The binder, an antibody Fv, covers a surface formed by a strand and a neighbouring helix, where hydrophobic side chains lie among acidic and basic ones. This surface belongs to a STAS domain-containing protein from Cystobacterineae.

Target sequence: MNQVLEVRRGAASALAGAGRVETLMLEGELSEQDLLTLCDELSQRMHRGLRQVVLDLSEVGHLNYKGVKPLMARAEAFRRTGGDLKLSGLSPYLAAIFRAAGAHDAFEIYPHMNDARAAFGLARAPFV

Starting design: VH: QVQLQQSGPRLVRPSQTLSLTCAISGDSISNLNHAWSWIRQSPSRGLEWLGRTRYRSSWLNDYAVSVKSRITVNPDTSRNQFTLQLNSVTPEDTALYYCARARIGKFLIQRAYFDYWGQGTLVTVSS VL: QSALTQPASVSGSPGQSITISCTGTSSDIVLFDYVNWYQQHPDKAPKVLLYEVDIRYSGVSSRFSGSKSGNTASLTISGLQAEDQADYHCSSFAGKRQIVFGGGTKLTVL

Computed backbone of the complex, before any changes:
Amino acid sequence: MNQVLEVRRGAASALAGAGRVETLMLEGELSEQDLLTLCDELSQRMHRGLRQVVLDLSEVGHLNYKGVKPLMARAEAFRRTGGDLKLSGLSPYLAAIFRAAGAHDAFEIYPHMNDARAAFGLARAPFV
Amino acid sequence: QVQLQQSGPRLVRPSQTLSLTCAISGDSISNLNHAWSWIRQSPSRGLEWLGRTRYRSSWLNDYAVSVKSRITVNPDTSRNQFTLQLNSVTPEDTALYYCARARIGKFLIQRAYFDYWGQGTLVTVSS
Amino acid sequence: QSALTQPASVSGSPGQSITISCTGTSSDIVLFDYVNWYQQHPDKAPKVLLYEVDIRYSGVSSRFSGSKSGNTASLTISGLQAEDQADYHCSSFAGKRQIVFGGGTKLTVL
């Protein structure tokens, strides 16, 4: 199973003080332009101090593969700040799209958004 | 420039269906950045979100758990309006009903703030 | 019972600053990242003041500001004026695609 790359970290603060994790829940069918727009929003949030992001794709029915490379570049930009952009809720269909775009190793991917959020630290509340 | 104009009856008998209409001017009901919502207000419950409809590649609906079994929100693109139907009403459904536009963005559902509201319709449920 | 708790009332004198709180339960407000604030004068529909915790809607005075700590969001009104006397509501996105409102706070300007 390639969707669970992270076990809970042990003792406190391995992730830079367990800062706020922002979860963005997406829906619908995402075109290349939609994904470019999302990347611009992520950049704005990063410039405002956001470091730890989960993108939940559980309600996304389709995603244009040409938008995957921009997302990879965004995740790398977050990593350069000491943060990350993690994914959750990929269907087998979406996972195939990411793999076809050469992104199978580009993200930490989790089955559910709570798992991805927990991977940033010990902050389990608030959890769904 | 954007206006939401409500219409519908003010008195409904218990067990009947409450139906309200919200006509939109200055915006399109199919605008991908917006959702179209019904919210009610009463002294006992304050503001209560009831449900919304929004367009993606199809019409998607979300309903409040408290009314989910009784509510329908229907878009009408030809008339640029949307309706509320609430079945099997009781006196506890007596409230001031608002329609409202929510800014939600093109694909992000969590950004939901209500920037335009209808004028309100006080609906009384009594026999 | 609302998933967002607000004080029923607060009061202040002209020129003072006041703060209205909005607290979510940990089990119901998992994504308490998107809190919005509304002002409602008598017999009028609510008007959005702030969205996403601290972003002022177009045309809203800088006397209104927002913050968040843990599961509590706060609306602060500085330089209190008579026109600020109104009901104030918070709202948030919650799990299972729900949108919830707090119970509302009546602000009285003395």
């Amino acid at each position: 199973m390639n969707q669970v790359l992270e076990v809970r970290r042990g003792a406190a603060s391995a992730l830079a003080g367990a800062g706020r994790v922002e979860t963005l829940m997406l829906e619908g069918e995402l075109s290349e332009q939609d994904l470019l727009t999302l990347c611009d929003e992520l950049s704005q949030r990063m410039h405002r101090g956001l470091r730890q992001v989960v993108l939940d794709l559980s309600e996304v029915g389709h995603l244009n593969y040409k938008g995957v490379k921009p997302l990879m570049a965004r995740a790398e930009a977050f990593r350069r700040t000491g943060g990350d952009l993690k994914l959750s809720g990929l269907s087998p269909y979406l996972a195939a799209i990411f793999r076809a775009a050469g992104a199978h190793d580009a993200f930490e991917i989790y089955p559910h958004m709570n798992d991805a959020r927990a991977a940033f630290g010990l902050a389990r509340a608030p959890f769904v | 420039q954007v206006q939401l104009q409500q219409s519908g009856p003010r008195l409904v008998r218990p067990s009947q269906t409450l139906s309200l209409t919200c006509a939109i001017s200055g915006d399109s009901i199919s605008n991908l950045n917006h959702a179209w919502s019904w919210i009610r207000q009463s002294p006992s419950r304050g503001l209560e979100w009831l449900g919304r409809t929004r367009y993606r590649s199809s019409w998607l609906n979300d309903y409040a758990v408290s009314v989910k079994s009784r509510i329908t929100v229907n878009p009408d693109t030809s008339r640029n309006q949307f309706t509320l139907q609430l079945n099997s009403v009781t006196p506890e459904d007596t409230a001031l009903y608002y329609c409202a536009r929510a800014r939600i963005g093109k694909f992000l559902i969590q950004r939901a703030y209500f920037d335009y509201w209808g004028q309100g319709t006080l609906v009384t449920v009594s026999s | 019972q609302s998933a967002l708790t607000q004080p029923a009332s607060v009061s202040g004198s002209p020129g003072q600053s006041i703060t209205i709180s909005c607290t979510g339960t940990s089990s119901d407000i998992v994504l308490f990242d998107y809190v919005n604030w509304y002002q409602q004068h008598p017999d009028k529909a609510p008007k959005v003041l702030l969205y996403e915790v601290d972003i002022r809607y177009s045309g809203v005075s800088s006397r209104f500001s927002g913050s968040k700590s843990g599961n509590t969001a706060s609306l602060t009104i500085s330089g209190l004026q008579a026109e600020d006397q109104a009901d104030y509501h918070c709202s948030s996105f919650a799990g299972k695609r729900q949108i919830v409102f707090g119970g509302g706070t009546k602000l009285t300007v003395l």

H: and L: mark the binder's heavy and light chains, each numbered sequentially, and residues without a prefix are the target's. Every structure and change in binding here is computed, not measured. The starting design is the first lead.

Q: Trial 1 changes I to T at position L:29, in CDR-L1. What happens?

A: The substitution is predicted to be neutral and is not kept. The pose shifts, but neither side chain makes a lasting contact with the target.

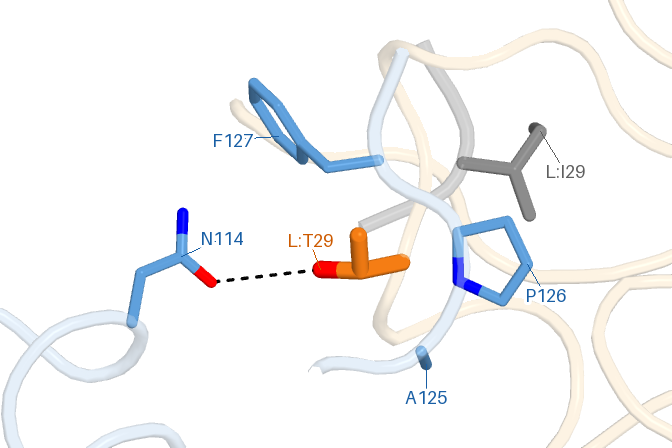
I to T at position L:29 near N114, A125, P126 and F127, with the old binder laid onto the new pose, the old side chain gray, the new one orange and target residues blue. Here and below, any dashes link polar atoms that lie close in one sampled model; only those that persist from model to model count as bonds in the text.

Q: How does trial 2, D to E at position L:33 in CDR-L1, compare?

A: It ranks about level with the current lead, which stays. The longer acid trades a salt bridge with R20 for one with R117 and a hydrogen bond to the T23 backbone, apparently an even exchange.

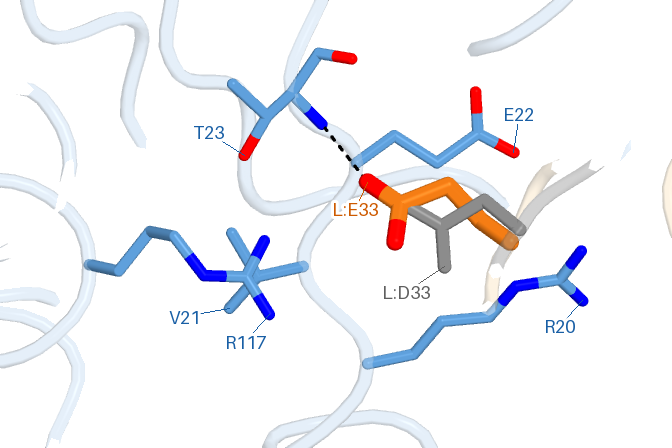
D to E at position L:33, with R20, T23 and R117.

Q: Trial 3 changes I to M at position H:109, in CDR-H3. What is the effect?

A: Predicted affinity holds steady, and isoleucine stays. Methionine still rests against M25 and E27 and also reaches E59, but the backbone hydrogen bond with M25 is lost. Elsewhere, L:E52 gains a salt bridge with R45. These changes may cancel.

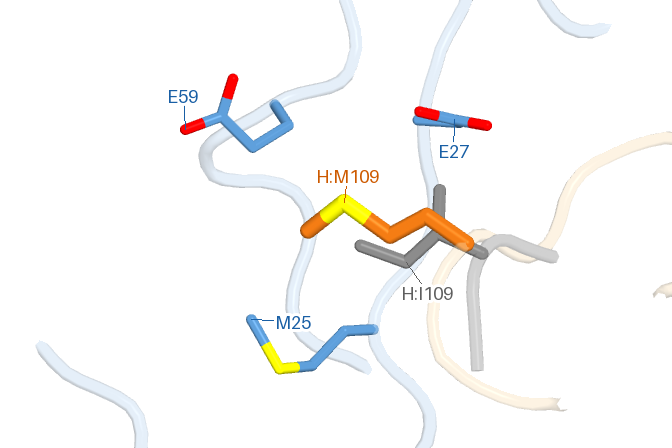
I to M at position H:109, with M25, E27 and E59.

Q: What follows from trial 4, S to K at position L:26 in CDR-L1?

A: The ranking hardly moves, so serine remains. Neither residue engages the target steadily, which probably leaves the added charge without a partner.

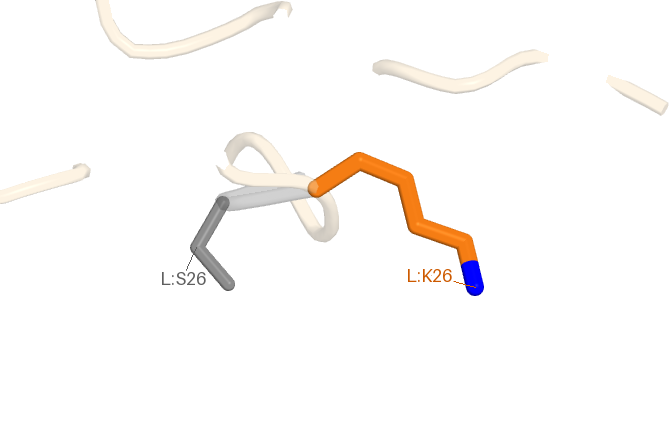
S to K at position L:26, with no target residue near enough to draw.

Q: Trial 5 pairs L to I at position H:60, in CDR-H2, with F to P at position L:93, in CDR-L3. How does it fare?

A: The pair is predicted to be neutral and is set aside. H:L60 only grazes E27, as L:F93 does M25, so little seems lost when their replacements make no steady contact. L:K96 gains a hydrogen bond to S58.

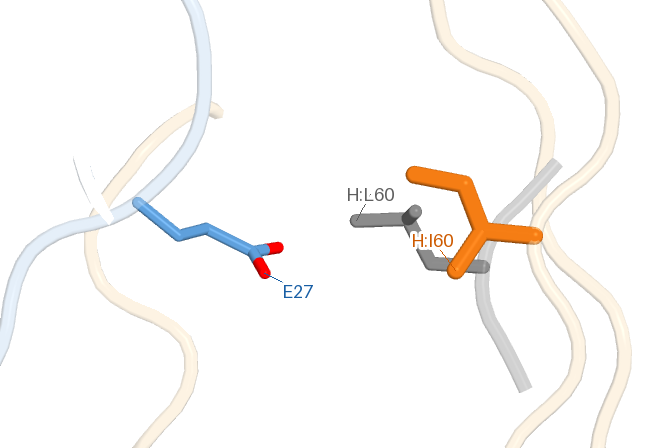
L to I at position H:60, with E27.

Q: Trial 6 changes G to L at position H:105, in CDR-H3. What happens?

A: Predicted affinity rises sharply, and this becomes the current lead. Glycine makes no steady contact, whereas leucine lies against E41 on the helix, plausibly covering the nonpolar stem of that side chain.

The light chain gains too: L:D33 hydrogen-bonds to the T23 backbone, L:E52 pairs with R45, L:I55 meets R48, and L:K68 no longer sits near the like-charged R20. These changes appear to outweigh losing the H:R56 salt bridge with E27 and the contact of H:F107 with L26.

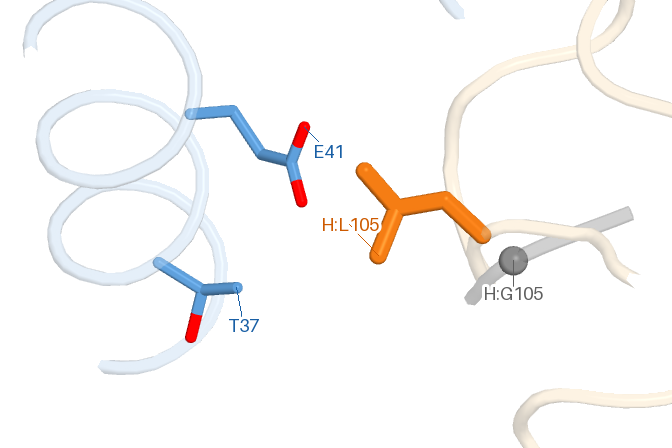
G to L at position H:105, with T37 and E41.

Q: Trial 7 combines F to H at position H:107, in CDR-H3, with V to Q at position L:53, in CDR-L2. Where does it rank?

A: It ranks far lower, and both are dropped. Phenylalanine nestles against L30, D34, T37 and L38. Histidine keeps the backbone pairing with E27 and adds hydrogen bonds to D34 and the E27 backbone, but loses T37 and L38. L:Y34 also loses its hydrogen bond to R45. Either residue at L:53 merely brushes R20, so reduced hydrophobic packing at H:107 is the likelier cause, although the substitutions are not tested apart.

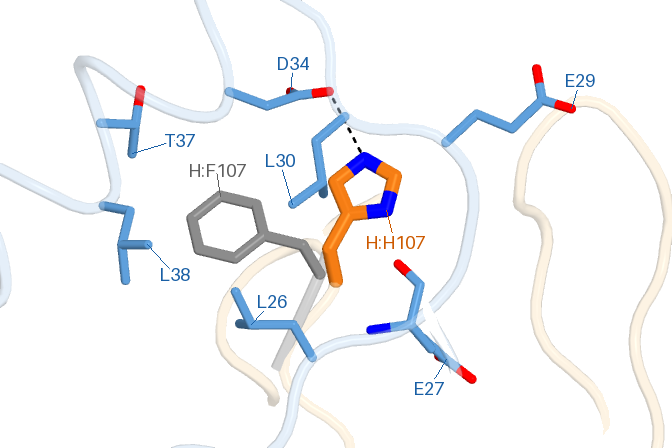
F to H at position H:107, with E27, L30, D34, T37 and L38.

Q: Trial 8 changes D to N at position L:33 and R to L at position L:97, in CDR-L3. What is the result?

A: Together they are predicted to be strongly deleterious, so the current lead stands. Asparagine still touches E22 but gives up the R117 salt bridge and the bond to the T23 backbone. Leucine loses arginine's salt bridges with E27 and E59 and offers no steady replacement. H:I109 also loses contact with L26 and E59, and L:Y34 with R45. Lost polar contacts at either substituted site could be responsible.

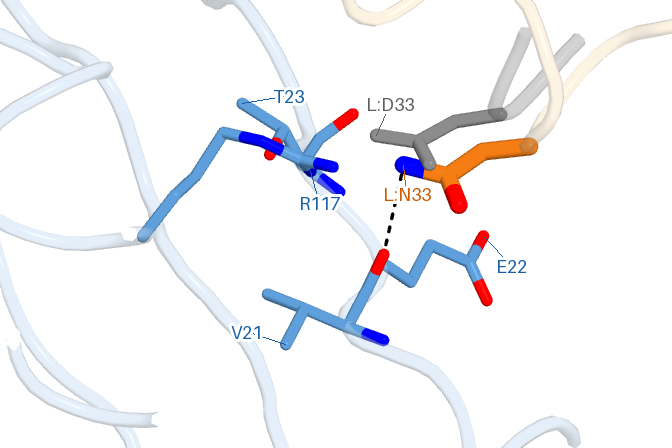
D to N at position L:33, with E22, T23 and R117.

Q: How does trial 9, Q to S at position H:110 in CDR-H3, turn out?

A: Predicted affinity falls, and glutamine stays. It hydrogen-bonds to the backbone of T23 and M25 while lying against L24 and M25. Serine retains only the M25 contacts, suggesting that it is too short to span this stretch of strand. Surrounding contacts also rearrange, with H:I109 losing L26 and E59.

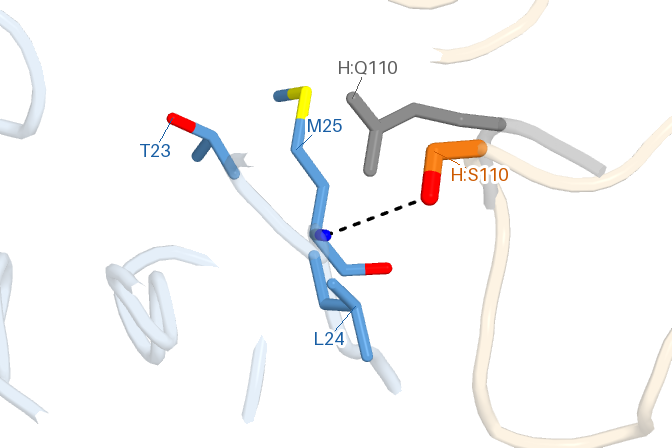
Q to S at position H:110, with T23, L24 and M25.

Q: Trial 10 changes R to K at position H:111, in CDR-H3. What is the effect?

A: The variant ranks lower and is not kept. Both residues form a salt bridge with E41 and sit near the like-charged R45, so the contacts do not explain the difference.

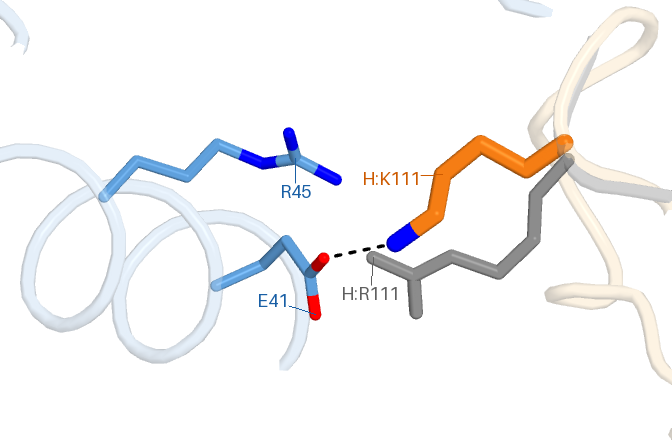
R to K at position H:111, with E41 and R45.

Q: What comes of trial 11, I to T at position L:55 in CDR-L2?

A: It is predicted to be deleterious, so isoleucine remains. The smaller, more polar threonine loses the packing against R48, which may account for the drop. Elsewhere, H:K106 stops packing against D34, while R20 gains a salt bridge with L:D33 but also meets the like-charged L:K68.

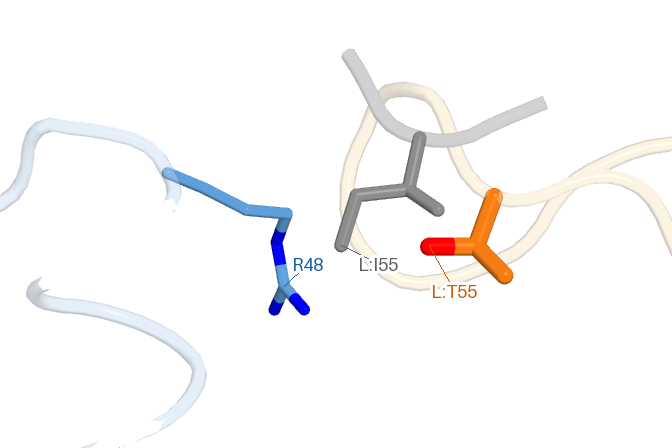
I to T at position L:55, with R48.

Q: Trial 12 joins L to I at position H:108, in CDR-H3, with D to E at position L:33. How does it compare?

A: Predicted affinity falls steeply, and neither is kept. Leucine sits against L24, whereas isoleucine only skims L24, M25, L26 and L38. Glutamate preserves the aspartate's contacts. The pose shifts, with L:Y34 losing its bond to R45, L:L31 reaching F127 and L:D54 pairing with R48. Since glutamate is neutral in trial 2, isoleucine's branching near the backbone is the likelier problem, but that earlier trial uses a different lead and cannot settle it.

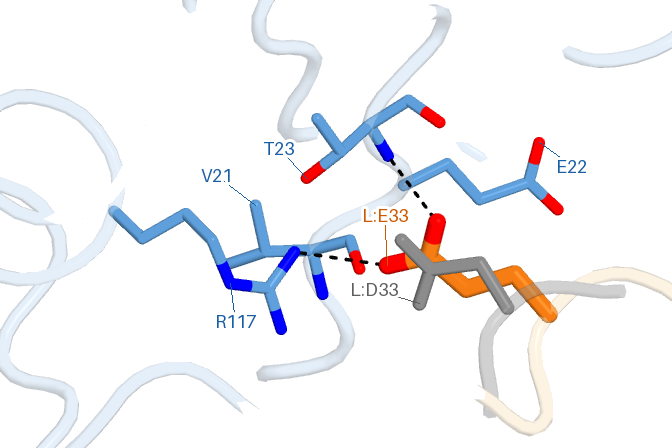
D to E at position L:33, with E22, T23 and R117.

Q: Trial 13 changes Y to F at position L:34, in CDR-L1. What happens?

A: The variant ranks far higher and becomes the current lead. Removing the hydroxyl costs hydrogen bonds to E22 and R45, but the ring now settles against L24. A hydroxyl must shed water to enter an interface, and hydrophobic packing may be worth more here than those bonds.

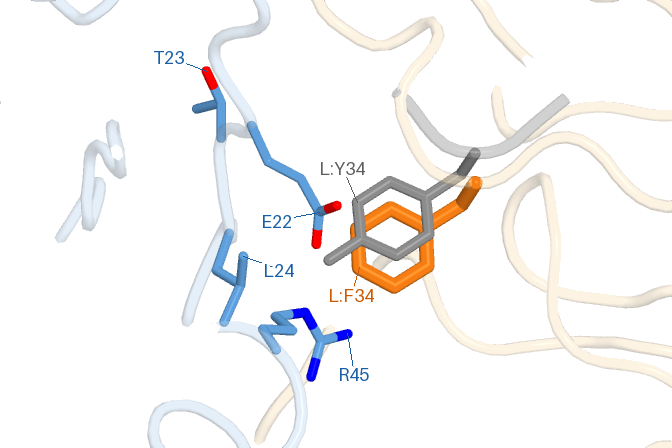
Y to F at position L:34, with E22, L24 and R45.

Q: Trial 14 combines F to G at position L:32, in CDR-L1, with R to Y at position L:97. What is the result?

A: The pair is predicted to be beneficial and is carried forward. Neither residue at L:32 holds a steady target contact, and tyrosine replaces arginine's salt bridge to E27 with a hydrogen bond. A positive charge at L:97 thus seems dispensable, but the contacts do not explain the gain, and neither substitution can be credited alone.

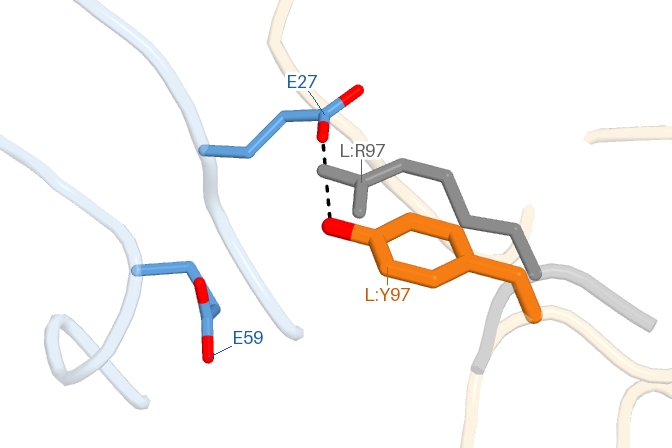
R to Y at position L:97, with E27 and E59.

The best design overall comes from trial 14 and ranks far higher than the start, with a confidently predicted interface. It carries G to L at position H:105, F to G at position L:32, Y to F at position L:34 and R to Y at position L:97.

Final design: VH: QVQLQQSGPRLVRPSQTLSLTCAISGDSISNLNHAWSWIRQSPSRGLEWLGRTRYRSSWLNDYAVSVKSRITVNPDTSRNQFTLQLNSVTPEDTALYYCARARILKFLIQRAYFDYWGQGTLVTVSS VL: QSALTQPASVSGSPGQSITISCTGTSSDIVLGDFVNWYQQHPDKAPKVLLYEVDIRYSGVSSRFSGSKSGNTASLTISGLQAEDQADYHCSSFAGKYQIVFGGGTKLTVL

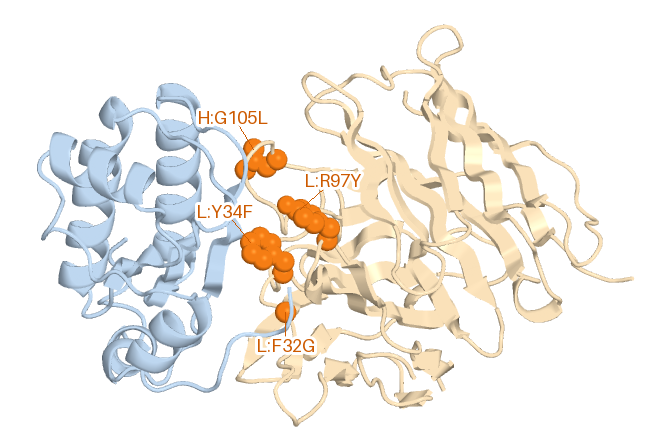
The whole final complex, with the target pale blue, the binder pale orange and side chains that differ from the start as orange spheres.

The predictions favor a binder whose CDR-H3 pairs with the target strand, through the backbones of H:F107 and H:I109, while its side chains cover both strand and helix. They prefer leucine at H:105 against E41, phenylalanine at H:107 over L30, T37 and L38, and probably leucine at H:108 against L24. Glutamine at H:110 supplies reach to the strand backbone, and arginine at H:111 pairs with E41.

In the light chain, they favor phenylalanine at L:34 against L24, isoleucine at L:55 against R48, probably an acid at L:33 for R117, and a hydrogen-bond donor at L:97 for E27, with tyrosine tested only alongside glycine at L:32. Salt bridges from H:R54 to E27 and H:K106 to D34 persist, though neither position is varied.

The predictions argue against shortening H:110, lysine at H:111, threonine at L:55 and a ring hydroxyl at L:34. Less certainly, because the evidence comes from paired substitutions, they also disfavor a polar ring at H:107, isoleucine at H:108 and stripping polar contacts from L:33 and L:97 together.